# Shaping a minibinder against the chaperone Skp

Target, the outer membrane chaperone Skp from a Vulcanimicrobiota bacterium: MKRLLILTATLAAMAGCSSQPATVATLDVTRIQANWPKFINYSNQLASDTDAIQRSGASVRQKQQQLDALRRRYVSMQDEVTGDVRNAAAQVANDKHLRLVVTRQFVGYGGIDITPDVEKILRITEKPSPKP

Starting design, a 72-residue minibinder: MTELEKLFGRAAEAVEELVEGRSSAVTTFKKKILLRLMVFPIEGAASNPEERRALRRLQRAIRRGDRILDRQ

Folding the sequences together gives this model.
Amino acid sequence: MKRLLILTATLAAMAGCSSQPATVATLDVTRIQANWPKFINYSNQLASDTDAIQRSGASVRQKQQQLDALRRRYVSMQDEVTGDVRNAAAQVANDKHLRLVVTRQFVGYGGIDITPDVEKILRITEKPSPKP
Amino acid sequence: MTELEKLFGRAAEAVEELVEGRSSAVTTFKKKILLRLMVFPIEGAASNPEERRALRRLQRAIRRGDRILDRQ
């Protein structure tokens, strides 16, 4: 089957005009997580703290208690990072009159991609795109 | 079905796949943030009843996934 036939079928589906696909913003959270220094620093810190507990001479029970305490300490970092992204995405979506934001990772296509606009608000500087 | 209903259904399935198995502490940290950012309405996103039902199913799947990740 030729590649042009696949593209034609895709355009025909879009021509079917379902209700308001342009009212949904899509956000690539994985891309933000990969390029956001604040998030990368928290992730690296968590990895280091987890490794330290795992490598310690503590008992299995003590290690589990320490990992639980570590998880509780990282809840506020989760909340902070989530709030930063949610607030930036809401600002962009409101500016573009979009009623809903969904992550691109799970929905695949459609909507207006607001990831670059959100990255600008979060002051994320992307590295050059990797070659195919 | 509206496109939004289909989107919420696909997202709910993806949530169940996301939380399958065990994850490292860092991967769990990333997954919880993905779940919390999966979908959020902006400025009173009123939906028809079918879209609201699909959104509720997605929100329930997200809450289940969050509980699963809390146990890791």

The site spanned both helices and strands of Skp. The binder's helix 1 lay against target L100, V102, F106 and V107. Its helix 2 crossed a helical surface that included V29, F39, L46 and V85, and a short binder strand paired with the target backbone around V101.

All structures and binding effects here are a model's predictions, and none were measured. Each variant was made from the best design so far, the baseline, and compared with it.

## Helix 1 and the periphery

L7Q was expected to leave binding as it was. In helix 1, L7 had rested against target V102 and V107. Glutamine kept V107, lost V102 and hydrogen-bonded to the backbone of target Y109, perhaps an even trade. The baseline kept leucine.

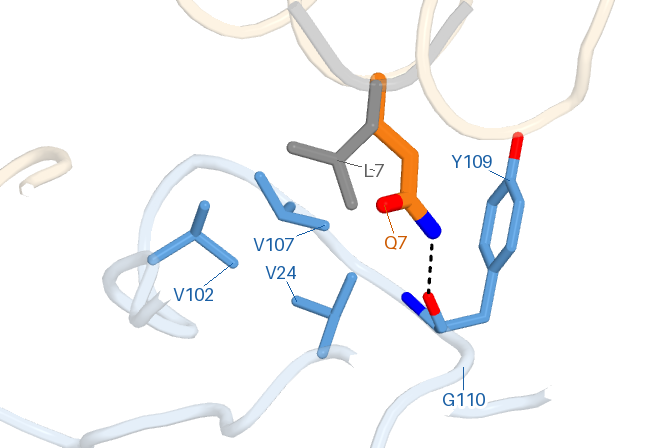
L7Q near target V102, V107 and Y109, with the old side chain gray, the new one orange and target residues blue. Throughout, dashed lines are the polar contacts of just the one model drawn; only those that persist from model to model count as bonds in the text.

A45G, A46E and E51Y together had no real effect on predicted binding and were not kept. In the loop after the strand, glycine loosened the contact A45 had made with target R99. Position 46 stayed clear of Skp, and Y51 in helix 3 only grazed target L100.

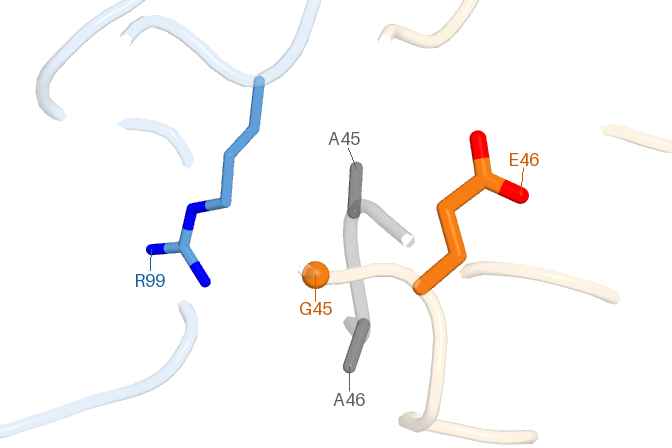
A45G and A46E near target R99.

For F8S, predicted binding stayed level, so the baseline stood. The ring of F8 in helix 1 had covered target L100, while serine made no lasting contact. That hydrophobic contact was apparently dispensable.

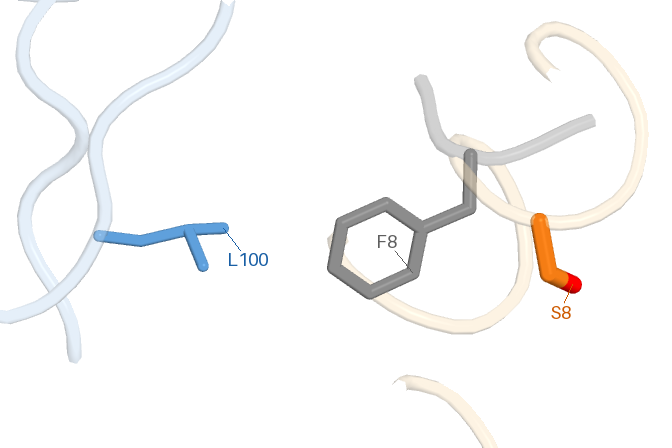
F8S near target L100.

With D70P, the modelled association seemed to deteriorate, and the replacement was dropped. Both residues merely brushed target R71, so the contacts offered no explanation. Proline lacks a backbone NH and may have disturbed helix 3.

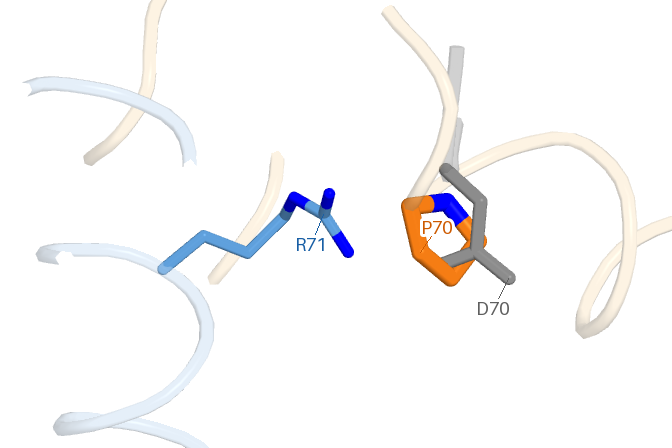
D70P near target R71.

Once R10V was in place, the binder was predicted to bind as before. R10 in helix 1 had skimmed target F106, V107 and Y109, and valine skimmed only F106. Little seemed to be at stake, and arginine stayed.

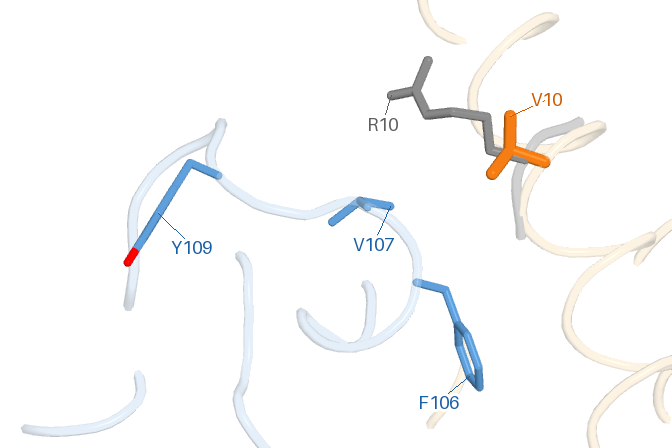
R10V near target F106, V107 and Y109.

## The strand, helix 2 and their surroundings

T28R, F40V and P41F made predicted binding stronger, and this variant became the baseline. On the strand, F40 had contacted target R86, A89 and V101. The smaller V40 settled against L27, V101 and V102 and hydrogen-bonded to R86 through a backbone group. P41 had hardly reached Skp, but F41 lay across target A90, A93, R99 and V101 and formed a backbone hydrogen bond with V101. Binder I42 gave up its contact with A90 and its bond to R99.

Valine suits strands, and replacing proline frees a backbone NH, so the strand may have found a better fit. In helix 2, the previously uninvolved position 28 now held a positive charge near target R71, hardly an obvious benefit. No replacement could be credited alone.

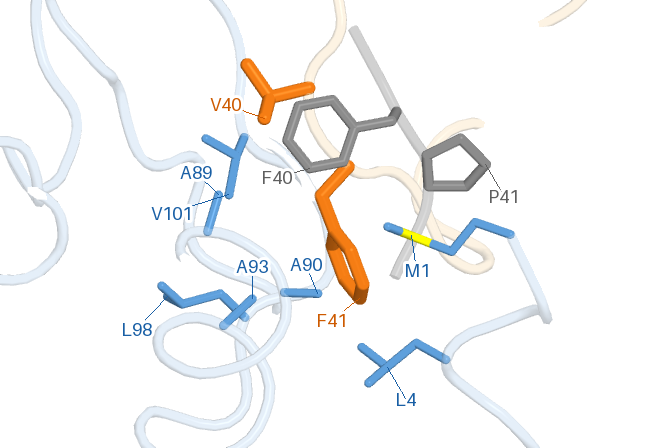
F40V and P41F near target A89, A90, A93, L98 and V101.

Q72R was expected to leave binding unchanged and was not adopted. Old and new residues at the binder's tail made only glancing contact with target R71, though binder R28 now leaned against it.

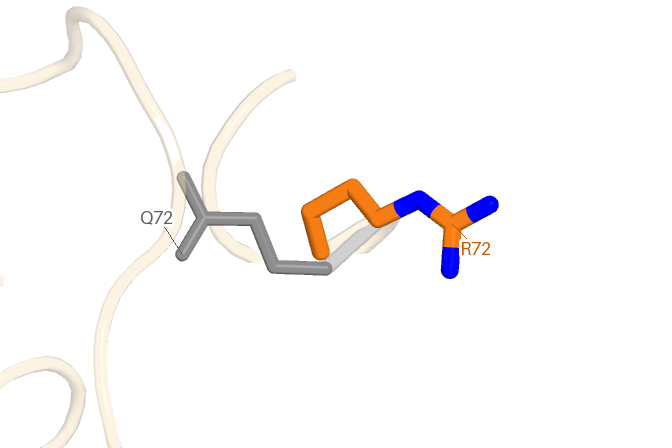
Q72R, with no target residue close enough to be drawn.

A25K, L37F and V40L sharply weakened predicted binding and were discarded. In helix 2, lysine lost the contact A25 had made with target L46, and neighbouring V26 came away from L46 and A47. F37 kept target V29, T82 and V85 but lost R86. On the strand, L40 lost V102 and the bond to R86. Every side chain had grown, so crowding was a plausible cause, although the blame could not be divided.

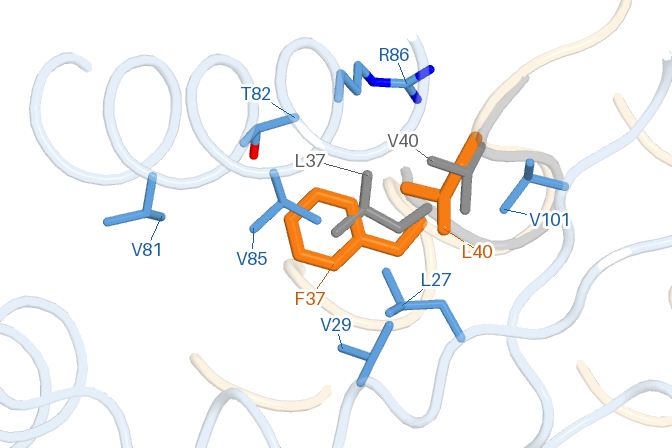
V40L and L37F near target L27, V29, V85, R86 and V101.

For L37M alone, predicted binding went down, and leucine stayed. L37 had nestled among target V29, T82, V85 and R86. Methionine lost T82, and binder V40 slipped off target L27. Compact, branched leucine probably filled this hollow better than a long, flexible chain.

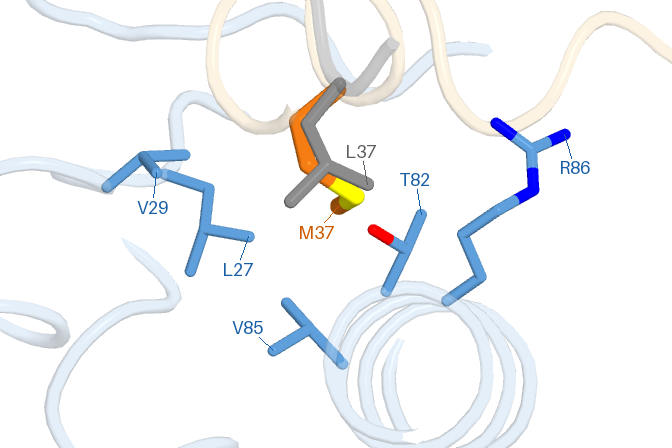
L37M near target L27, V29, T82, V85 and R86.

With L4R, R36A and V39T, the modelled association appeared to weaken, so none was carried forward. Alanine at 36 in helix 2 erased the salt bridge to target D79 while keeping a backbone bond to R86. R4 in helix 1 still met target L100, and loop residue 39 lost faint contacts with L100, V101 and V102. Binder L7 and V40 also lost contacts. The salt bridge was a reasonable suspect, but it was never removed on its own.

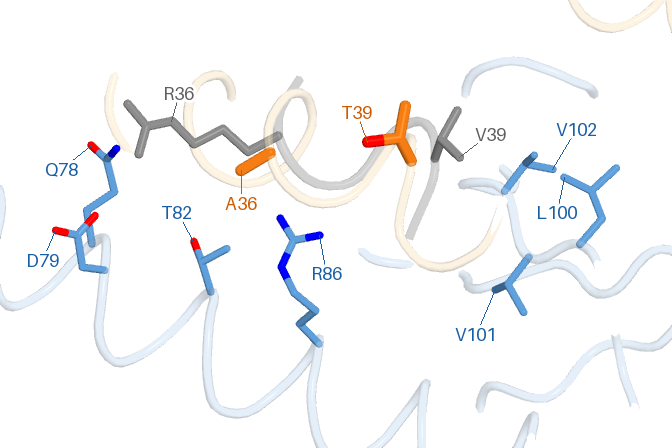
R36A and V39T near target D79, R86, L100 and V102.

## The linking loop and the F106 patch

Once M38A was introduced, the binder was predicted to bind more tightly, and this became the baseline. In the loop between helix 2 and the strand, M38 had pressed against target T103 and F106. Alanine gave up the packing with T103 but kept its backbone hydrogen bond to that residue and its contact with F106. Meanwhile, binder L7 reached target V24, and binder V15 reached F106. Trimming the methionine may have let helix 1 settle closer.

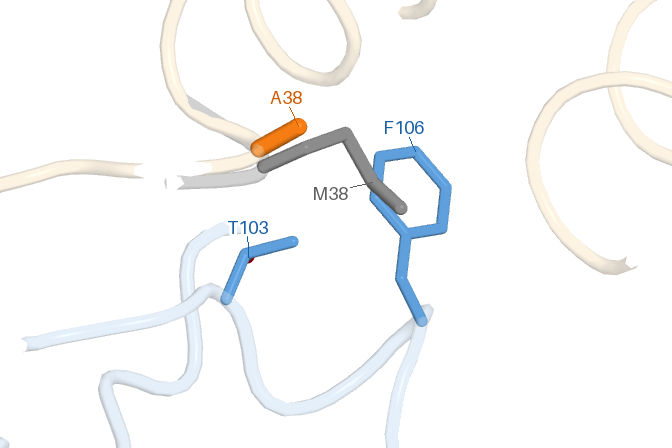
M38A near target T103 and F106.

R10F made predicted binding no different and was left out. Where arginine had grazed target F106 and V107, phenylalanine lay against both and against target R3, while binder L4 lost target L100. As with valine earlier, the identity of residue 10 seemed to matter little.

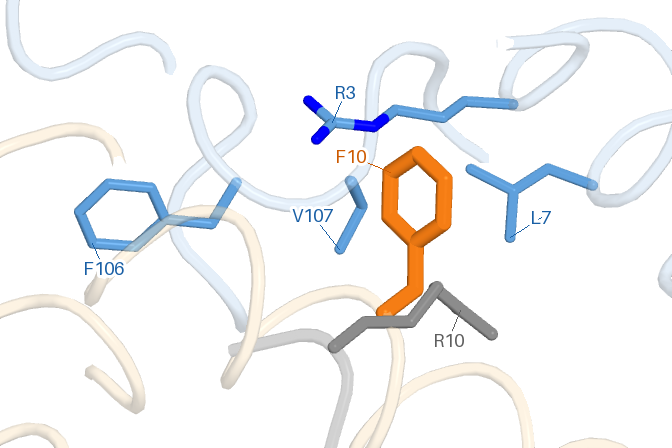
R10F near target R3, F106 and V107.

## Along the strand and the helical faces

F41Y was expected to bind about as well as the baseline, which stayed in place. Tyrosine preserved the contacts with target A90, A93, R99 and V101 and added a hydrogen bond to N94, while binder L4 lost target L100. An exposed hydrogen bond often gains little because water competes for it.

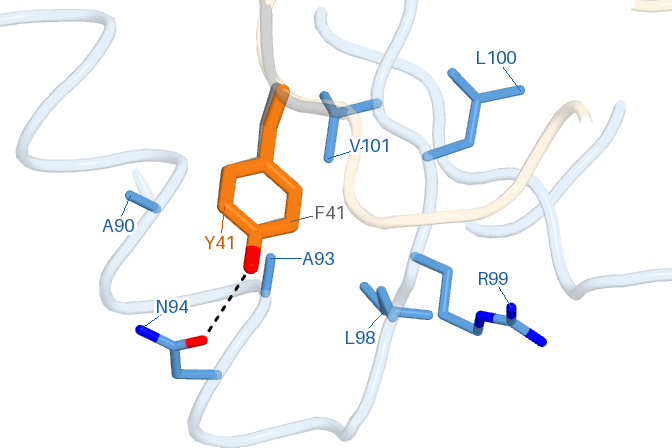
F41Y near target A90, A93, N94, R99 and V101.

L7D weakened predicted binding and was rejected. Leucine now touched target V24, V102 and V107, of which aspartate retained only V107. Neutral glutamine had been tolerated here on an earlier baseline, so the likely problem was a short, charged side chain among hydrophobic valines.

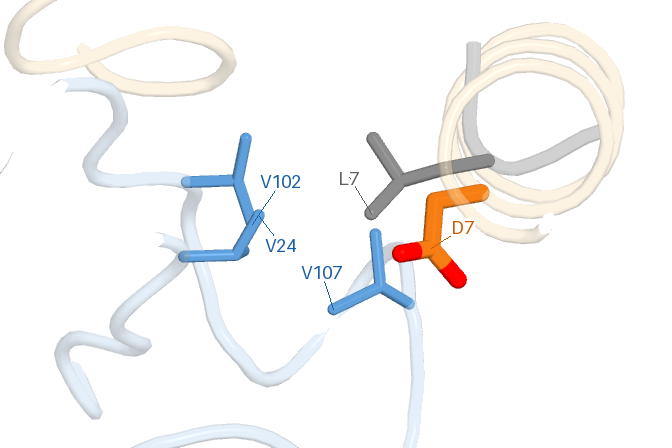
L7D near target V24, V102 and V107.

For A45V, the binding prediction barely moved, and alanine stayed. Both residues sat against target R99, and binder L4 again lost target L100. The extra bulk in this loop appeared to add nothing.

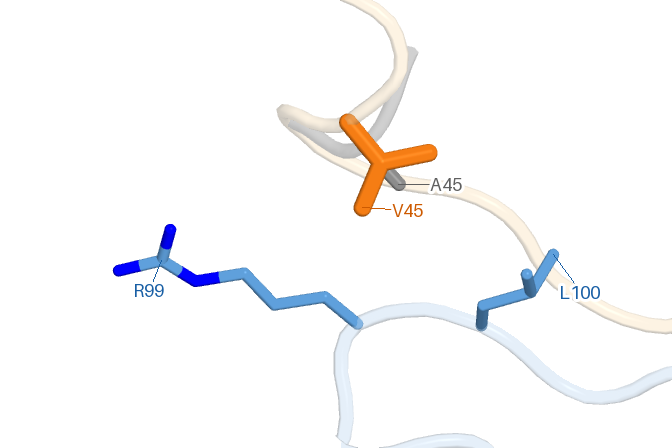
A45V near target R99 and L100.

With K30Y, the modelled association seemed to hold, leaving the baseline unchanged. Like lysine, this helix 2 tyrosine contacted target Q33 and F39 and kept the backbone bond to Q33. It also reached target S43, without evident benefit.

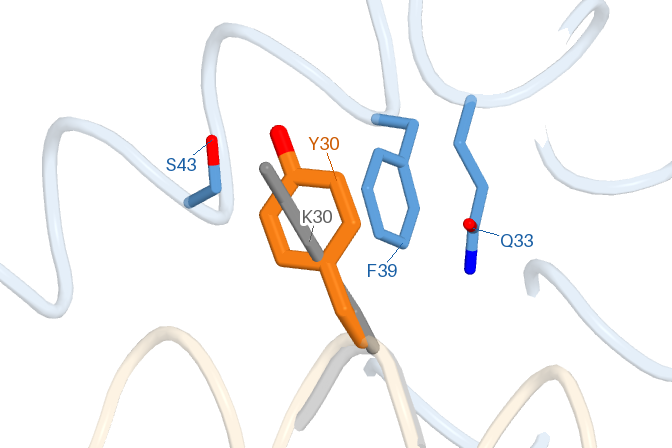
K30Y near target Q33, F39 and S43.

Once L4D, L7A and K32I were combined, the binder was predicted to bind more loosely, and the variant was set aside. D4 stayed on target L100 and gained a salt bridge to R99, while I32 in helix 2 met target Q78 as lysine had. A7, however, lost V24 and V102 and scarcely reached V107. Uncovering those valines may have outweighed the new salt bridge, though the replacements were not separated.

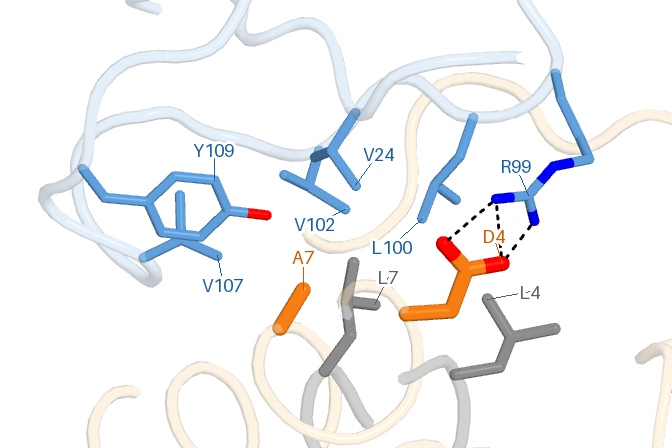
L7A and L4D near target V24, R99, L100, V102 and V107.

## What Skp wants from a binder

The best design carried T28R, M38A, F40V and P41F, and it was predicted to bind far better than the start.

Final design: MTELEKLFGRAAEAVEELVEGRSSAVTRFKKKILLRLAVVFIEGAASNPEERRALRRLQRAIRRGDRILDRQ

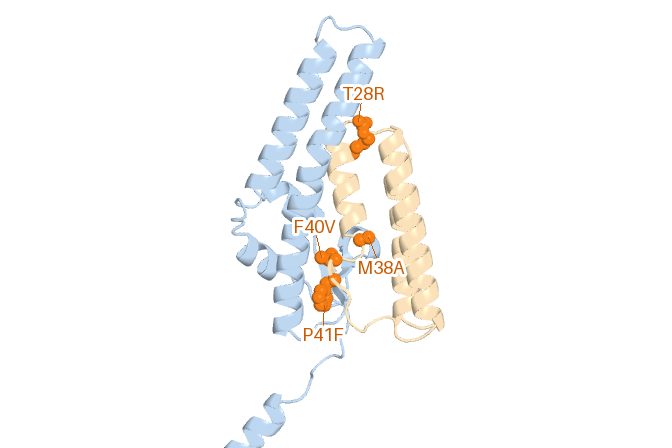
The final complex, with the target pale blue, the binder pale orange and side chains that differ from the start as orange spheres.

The predictions favored a binder strand paired with target V101, with valine at 40 facing L27 and V102 and an aromatic ring at 41 over A90 and A93. That pair arrived together with R28, so their separate contributions remained unknown. The model also preferred a small alanine at 38 beside target T103 and F106, leucine at 37 between V29 and V85, and leucine at 7 on the valine patch, where glutamine was also tolerated.

Binder F29 and I33 covered the hydrophobic surface around target F39 but were never varied. R36, paired with target D79, looked worth keeping on less direct evidence. Added contacts at binder positions 10 and 30 brought no predicted gain.

The predictions argued against aspartate at 7, methionine at 37, proline at 70 and, most strongly, enlarging positions 25, 37 and 40 together.